# Nanobody substitutions against a Streptomyces 4-oxalocrotonate tautomerase domain-containing protein

Target sequence: MPHFTVHISEAALDETAEEGLIRRLADAVGSVYGKQFSRLVAVDLIGIPQRRRGIGGKPTDHLAPNITLSLREAAYRHPDVPNAPARLITAITDAVADVLGEQTREQVTVGLLSVPEGRSGTGGRVA

Starting nanobody, numbered sequentially rather than by an antibody scheme: EVQLVESGGGLVQAGGSLRLSCVASGISIRNDIMAWYRQPPGNERDWVATIHGTITLYADSVKGRFTVSRDNAKNTLYLQMNSLEPEDTATYYCWDFDHGIWGQGTLVTVSS

Structure prediction before any mutation:
Amino acid sequence: MPHFTVHISEAALDETAEEGLIRRLADAVGSVYGKQFSRLVAVDLIGIPQRRRGIGGKPTDHLAPNITLSLREAAYRHPDVPNAPARLITAITDAVADVLGEQTREQVTVGLLSVPEGRSGTGGRVA
Amino acid sequence: EVQLVESGGGLVQAGGSLRLSCVASGISIRNDIMAWYRQPPGNERDWVATIHGTITLYADSVKGRFTVSRDNAKNTLYLQMNSLEPEDTATYYCWDFDHGIWGQGTLVTVSS
């Protein structure tokens, strides 16, 4: 299951940004794997209040968006979807820049996490 | 060996029904994103239906006529195809997104 965790300044989240991020991040996955995949993407937006991110041992007021996508490892190596990791990083970055403004592009970080076989579960059962 | 094997294809008259099966071995398909695709003769592979948990999605061309389902005890994906039309003629493939594998395909021919 494609799942996004978005860590972003609480101040950057308003109704427009929330709706835009949810829609555009789902569409980013769909642009790589097929349009139907947009409807299967979960997005969690986590606003970080002022002083709740630290860098170098100090609280900071400036929070570049940090985007994490979780997929099963095989999705990143899918033979019918060439260069999926690079395409995802580009599409996710574009989605964020389109919603939050082009000035954010160079500061957006994207992490692609892999869920190994046997390390995902639903209802207390390994999936 | 990890594989998906489709079966249930054949020749059927327009208006008829078929049920396709896709049996998985070497992997569990419980909670995977599973899909059916089809490749009409001389054309590219088209998406037909997707299932994940209780969510089912259909291409507009098959909505209301086809039903995708899964039997986790049998590790099997199904496609119930009703009200078949000549345009449904294709080789049908099952696909496991989470494991990145395709089946070999089963041919469905719908005669007018």
């Amino acid at each position: 299951m494609p799942h996004f965790t978005v860590h972003i300044s609480e101040a950057a989240l308003d109704e427009t940004a929330e709706e835009g991020l949810i829609r555009r991040l789902a569409d980013a996955v769909g642009s790589v794997y097929g349009k139907q995949f947009s409807r299967l993407v979960a997005v969690d937006l986590i606003g970080i209040p002022q002083r709740r991110r630290g860098i170098g041992g100090k609280p900071t007021d400036h929070l570049a968006p940090n985007i994490t996508l979780s997929l099963r490892e095989a999705a990143y190596r899918h033979p019918d979807v060439p260069n999926a990791p690079a395409r995802l990083i580009t599409a996710i970055t574009d989605a964020v820049a389109d919603v939050l403004g082009e000035q954010t592009r160079e500061q957006v970080t994207v992490g692609l996490l892999s869920v190994p076989e046997g390390r995902s579960g639903t209802g207390g059962r390994v999936a | 060996e990890v594989q998906l094997v489709e079966s249930g294809g054949g020749l059927v008259q327009a208006g008829g029904s078929l049920r396709l099966s896709c049996v998985a071995s070497g992997i569990s398909i419980r909670n995977d994103i599973m899909a059916w695709y089809r490749q009409p003769p001389g054309n590219e592979r088209d998406w037909v239906a997707t299932i994940h948990g209780t969510i089912t999605l259909y291409a507009d061309s098959v909505k209301g006529r086809f039903t995708v389902s899964r039997d986790n005890a049998k590790n099997t994906l199904y496609l119930q195809m009703n009200s078949l039309e000549p345009e449904d003629t294709a080789t049908y493939y099952c696909w496991d997104f989470d494991h990145g594998i395709w089946g070999q395909g089963t041919l469905v021919t719908v005669s007018s």

None of these binders has been made or tested, so every structure and binding effect is a prediction.

## Design 1: R30S+I33T

Is R30S+I33T a gain, a loss or a wash?

Result: A predicted loss, with no reliable placement on the target. In the parent, the starting nanobody, both positions lie in CDR1: R30 near the target's like-charged R125, and I33 against its P2, F37 and L40. Smaller, polar threonine may suit that hydrophobic patch poorly, though the pair is not separated here.

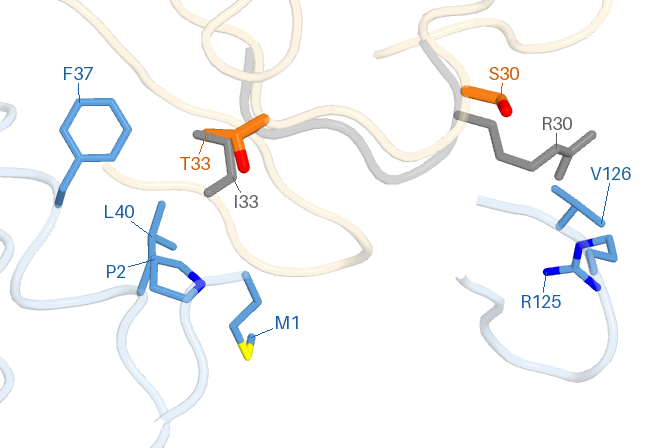
R30S+I33T near target P2, F37, L40 and R125, with old side chains gray, new ones orange and target residues blue. Each close-up shows one of several predicted models, with close polar atoms joined by dashes; some don't hold up in repeat predictions, and the text doesn't count them.

## Design 2: G100L

How does G100L look for binding?

Result: Poor; predicted binding deteriorates. The CDR3 glycine only grazes the target's A74, H78 and P79. With leucine the model finds no convincing arrangement, which suggests too little room for a large side chain.

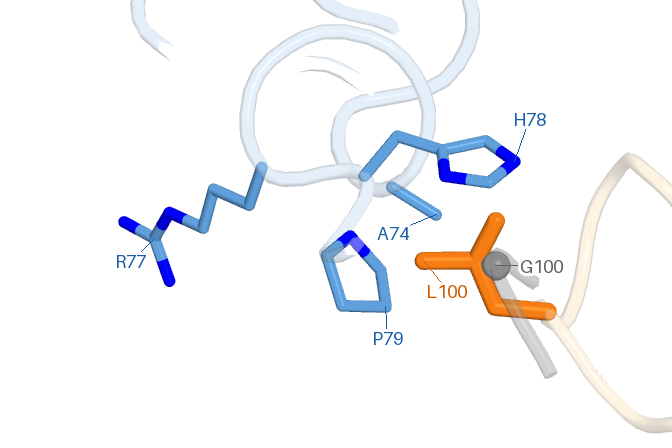
G100L beside target A74, H78 and P79.

## Design 3: R30H

Would R30H improve, impair or maintain binding?

Result: It likely maintains it. Histidine removes the like-charge pairing with target R125 but forms no lasting contact, while the binder's N31 gains a hydrogen bond to target T122. Neither change brings a clear benefit, and the parent stays.

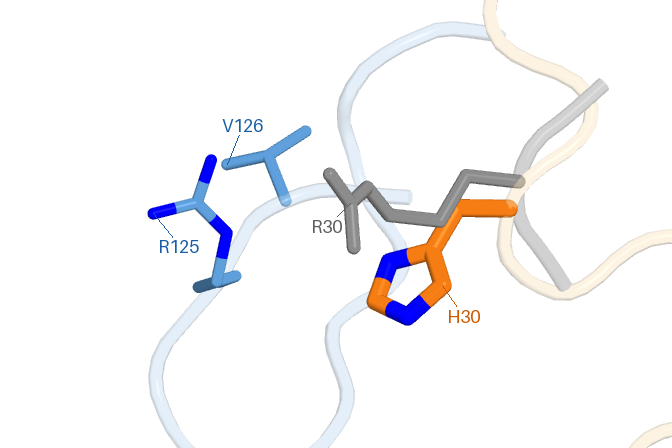
R30H near target R125 and V126.

## Design 4: R30S+H52F

Does R30S+H52F make the binder less effective?

Result: No; it is predicted to be about equally effective and is not kept. Serine just brushes target A127, and in CDR2 phenylalanine rests against target M1 as histidine does. That R30S is tolerated here points toward I33T as the problem in design 1.

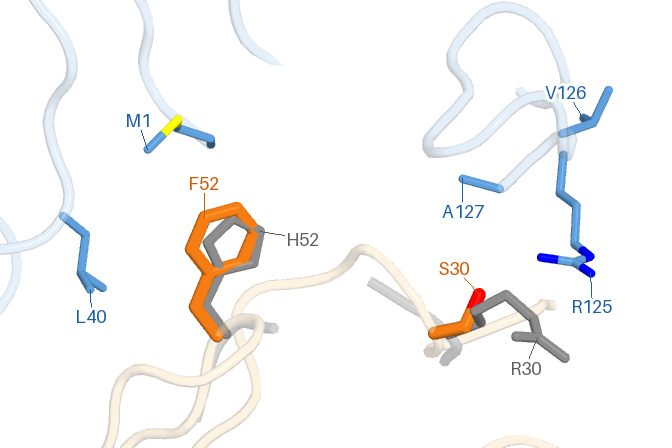
R30S+H52F with target M1, R125 and A127.

## Design 5: R30A

How does R30A affect the bound state?

Result: The modelled bound state is about as stable, and the parent stays. Alanine makes no persistent contact, and the binder's N31 again hydrogen-bonds to target T122. Position 30 appears to contribute little, its nearness to target R125 notwithstanding.

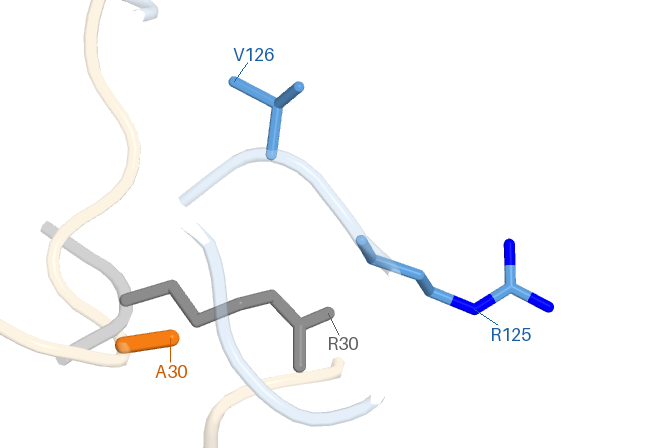
R30A near target R125 and V126.

## Design 6: F97L+G100A

Gain, loss or wash for F97L+G100A?

Result: A predicted loss, with the binding geometry uncertain. In the parent's CDR3, F97 nestles against target Y33, F37 and A75, while G100 skims the neighbouring surface. Leucine gives up an aromatic ring and alanine adds a methyl group; this design alone cannot say which matters.

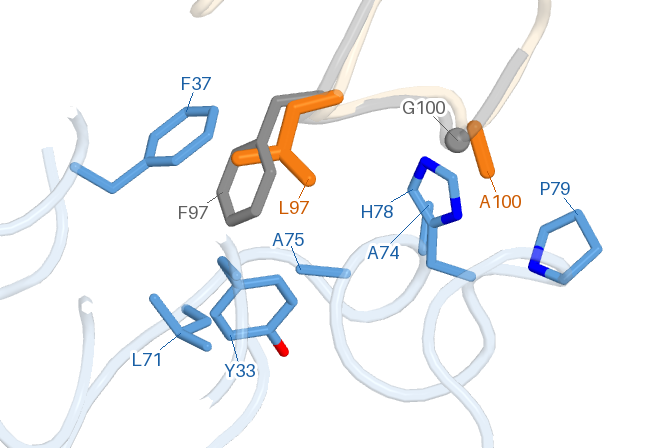
F97L+G100A among target Y33, F37, A74, A75 and H78.

## Design 7: I33V+F97M

What is the binding outlook for I33V+F97M?

Result: Very poor; predicted binding deteriorates sharply, and no dependable complex emerges. The binder's I33 and F97 both contact target F37. Valine is shorter and methionine is flexible and ringless, so staying hydrophobic may not be enough when the shape changes.

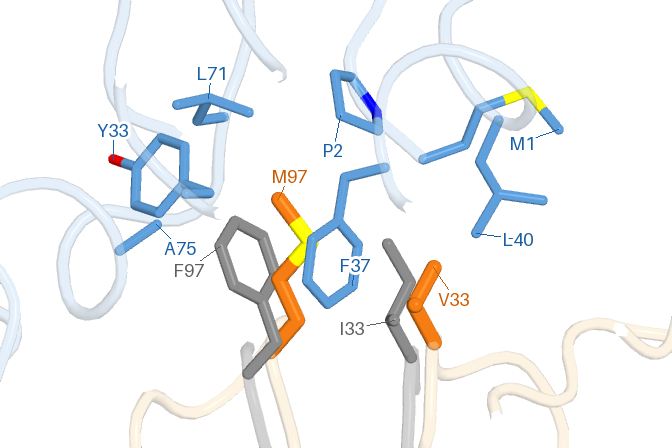
I33V+F97M around target P2, Y33, F37 and L40.

## Design 8: D32Q+L57A

Should we expect D32Q+L57A to improve, impair or maintain binding?

Result: It likely impairs it severely, leaving the nanobody without a credible placement. The parent's D32, in CDR1, forms a salt bridge with target R72, and its L57, in CDR2, lies against target R39 and L40. Losing either the charge or the hydrophobic bulk could be responsible.

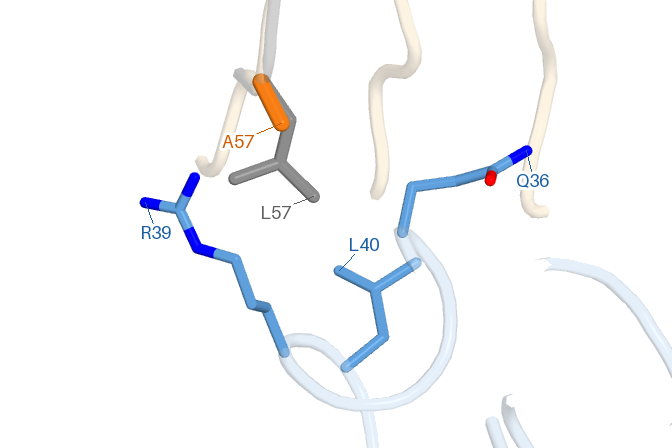
L57A near target Q36, R39 and L40, with the variant laid onto the parent's pose.

## Design 9: F97L

Does F97L render the binder less effective?

Result: Yes, it is predicted to be less effective, and its position becomes uncertain. Leucine probably cannot replace the broad ring that meets target Y33, F37 and A75. This substitution alone is enough to account for the loss in design 6.

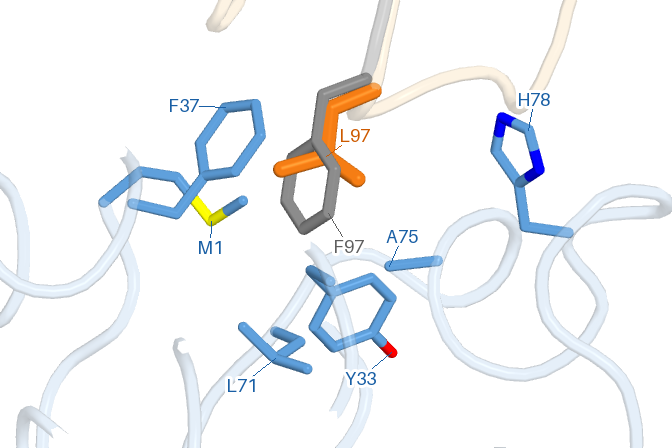
F97L facing target Y33, F37 and A75.

## Design 10: G100A

How would you characterise the impact of G100A on the bound state?

Result: The modelled bound state is stabilised, and this design becomes the parent. Where glycine hardly reaches the target, alanine settles against its A74 and H78. A methyl group seems to fill a gap too small for leucine, and may also steady the loop. Design 6 hid this benefit by pairing it with F97L.

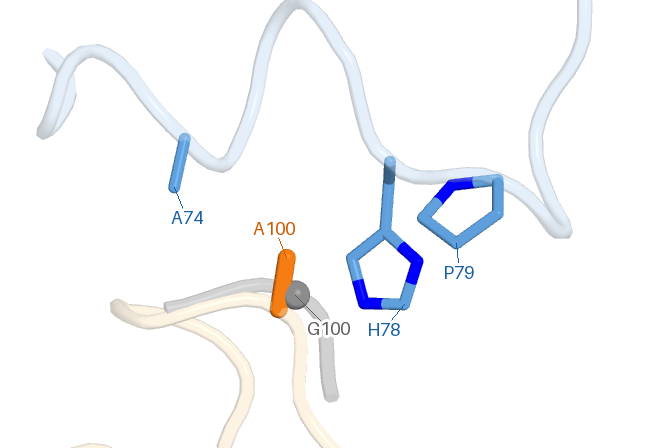
G100A beside target A74, H78 and P79.

## Design 11: W95S+D98W

Does W95S+D98W come out as a gain, a loss or a wash?

Result: A predicted loss. In CDR3, serine gives up W95's contacts with target F37 and H78, including a hydrogen bond to H78. The new W98 still touches target R72 and adds A75. The binder's A100 shifts from target A74 to P79, its W102 loses a hydrogen bond to target D80, and its K63 nears the like-charged target R39. The added ring apparently does not make up for these disruptions.

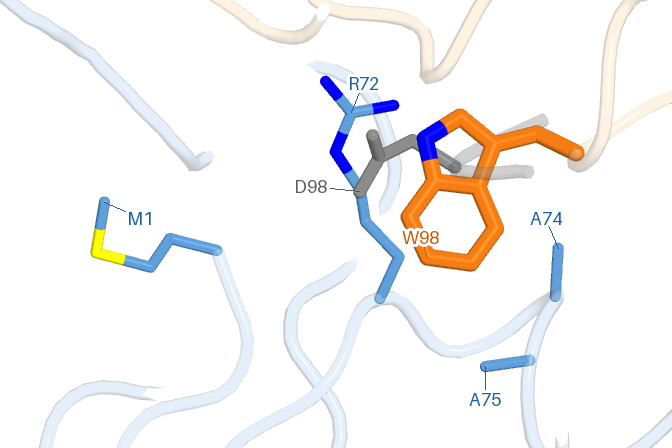
D98W near target R72, A74 and A75.

## Design 12: D32E+D98E

How does binding look with D32E+D98E?

Result: Very poor; predicted binding falls steeply. Yet E32 keeps the salt bridge to target R72, and E98 adds one. The losses lie elsewhere: binder I55, W95 and A100 lose contact with target L40, H78 and A74, respectively. The longer side chains may reach R72 at the cost of the surrounding fit.

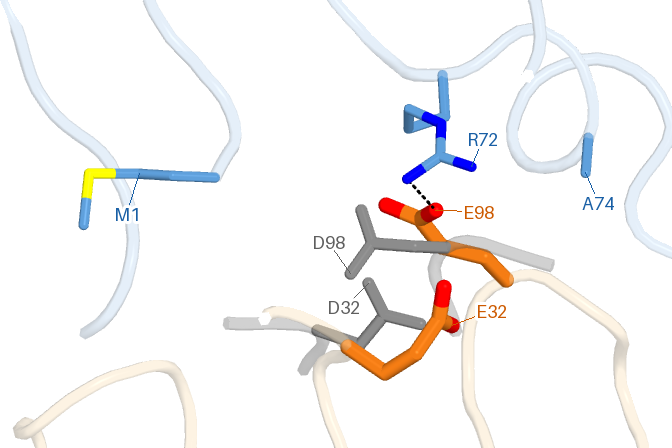
D32E+D98E around target R72.

## Design 13: D32Q+A100V

Is D32Q+A100V likely to improve, impair or maintain binding?

Result: It likely impairs it greatly, and the model cannot settle on a complex. Glutamine removes the charge that pairs with target R72, while branched valine may crowd target A74 and H78. Their separate effects are unknown.

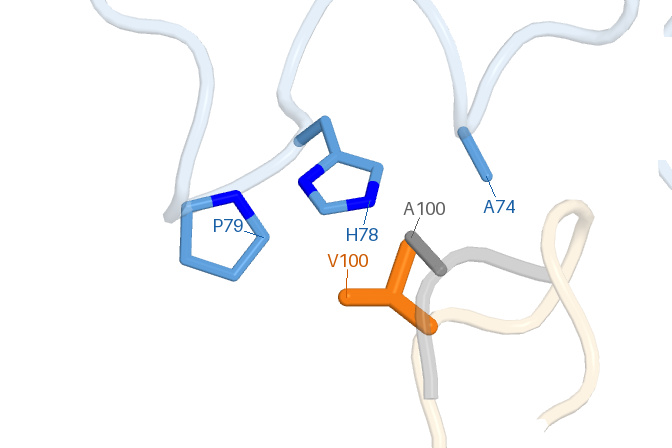
A100V beside target A74, H78 and P79.

## Design 14: H52Y

Does H52Y make the binder any less effective?

Result: No; predicted binding is about the same, and the parent stays. Tyrosine keeps the contact with target M1 and adds a hydrogen bond to its backbone. An extra hydrogen bond need not help, perhaps because it merely replaces one to water.

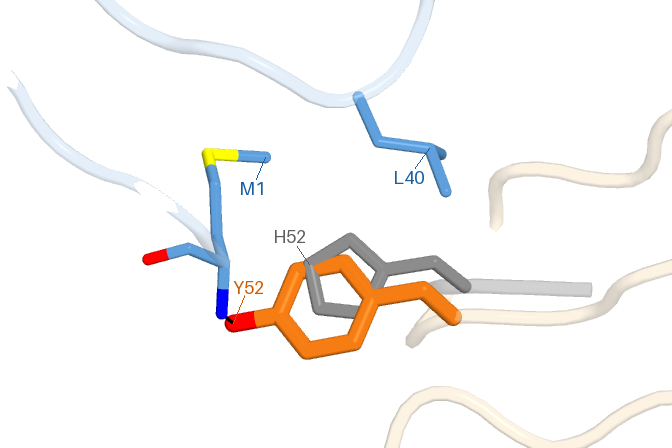
H52Y near target M1 and L40.

## Design 15: S28T+N31D

What does S28T+N31D do to the bound state?

Result: It stabilises the modelled bound state, and both CDR1 substitutions join G100A in the new parent. Position 28 has no consistent target contact before or after. The parent's N31 only brushes target T122, whereas D31 lies against target A127. A negative charge may suit the region near target R125, but no salt bridge appears, and neither substitution can be credited alone.

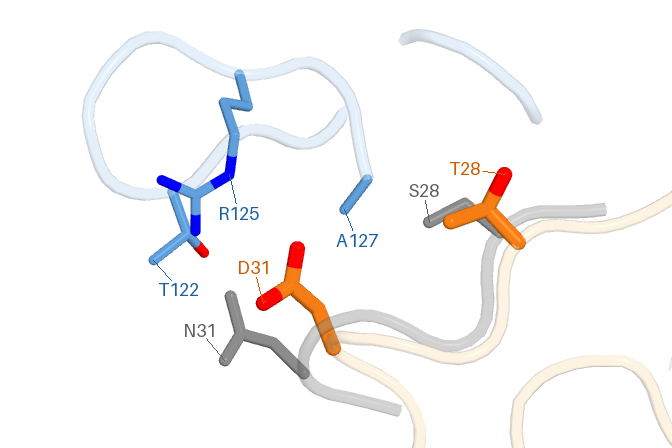
S28T+N31D near target T122, R125 and A127.

## Design 16: F97N

Is F97N a gain, a loss or a wash?

Result: A large predicted loss, with no trustworthy bound arrangement. Small, polar asparagine replaces the ring against target Y33, F37 and A75. The drop is steeper than with leucine, consistent with a site that needs both hydrophobicity and aromatic shape.

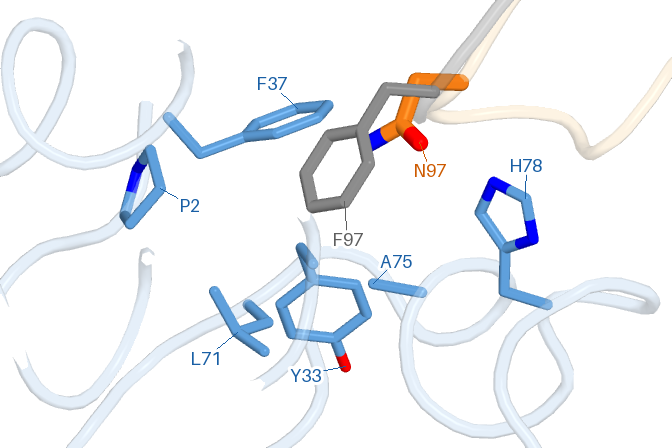
F97N facing target Y33, F37 and A75.

## Design 17: L57I

How does L57I look for binding?

Result: Poor; predicted binding weakens. The current parent's L57 contacts target Q36, R39 and L40, while isoleucine keeps only R39 and L40. The two side chains are the same size, so branching nearer the backbone probably spoils the fit.

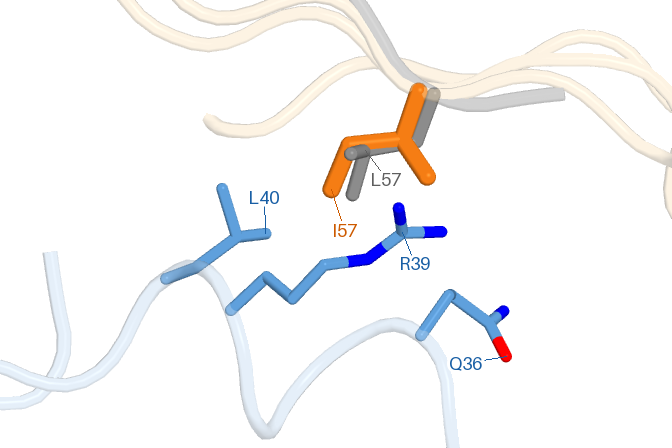
L57I against target Q36, R39 and L40.

## Design 18: D31L+T50H

Would you expect D31L+T50H to improve, impair or maintain binding?

Result: It likely impairs it severely. Leucine keeps the contact with target A127 and adds G121 and T122. In CDR2, T50 only grazes target Q36 and L40, whereas histidine presses against Q36 and F37. These added contacts do not explain the loss; crowding or the removal of D31's charge might.

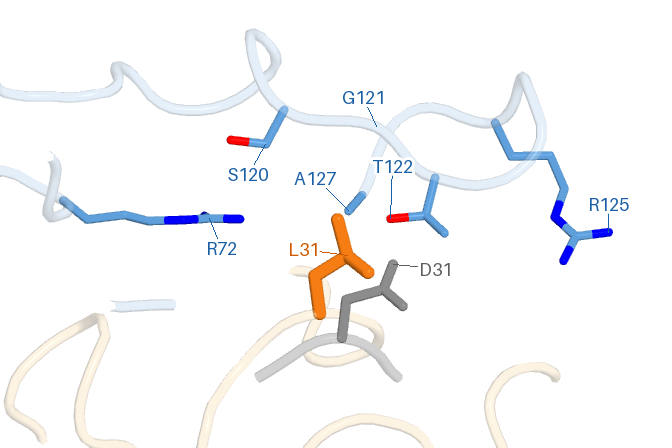
D31L near target G121, T122 and A127.

## What this target wants from a binder

The best design is design 15, which carries S28T+N31D+G100A. It is predicted to bind far better than the starting nanobody, with moderate confidence in the modelled interface.

Final sequence: EVQLVESGGGLVQAGGSLRLSCVASGITIRDDIMAWYRQPPGNERDWVATIHGTITLYADSVKGRFTVSRDNAKNTLYLQMNSLEPEDTATYYCWDFDHAIWGQGTLVTVSS

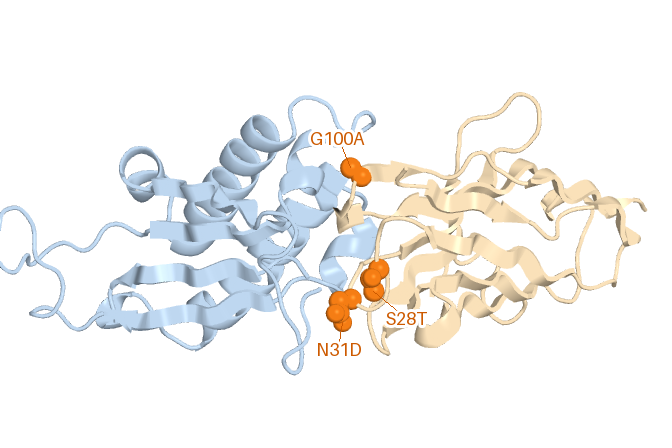
The final complex, with the target pale blue, the binder pale orange and side chains that differ from the start as orange spheres.

The predictions favor a closely fitted hydrophobic core around target Y33, F37 and L40. The evidence is clearest for an aromatic F97 on the binder and for leucine at its position 57. Binder I33 and W95 also look worth keeping, though they are changed only in pairs. At binder position 100, alanine suits target A74 and H78 better than glycine or leucine.

Around target R72, the predictions favor keeping the binder's short aspartates, D32 for its salt bridge and D98 for close contact. Binder T28 and D31 are favored together, while positions 30 and 52 tolerate the alternatives tried. The binder's Y37, H99 and W102 hydrogen-bond to target Q36, R72 and E117, and D80, respectively, but their importance is untested.

The predictions argue against shrinking or reshaping the core side chains, putting bulk at binder position 100, and adding contacts or salt bridges at the expense of the existing fit.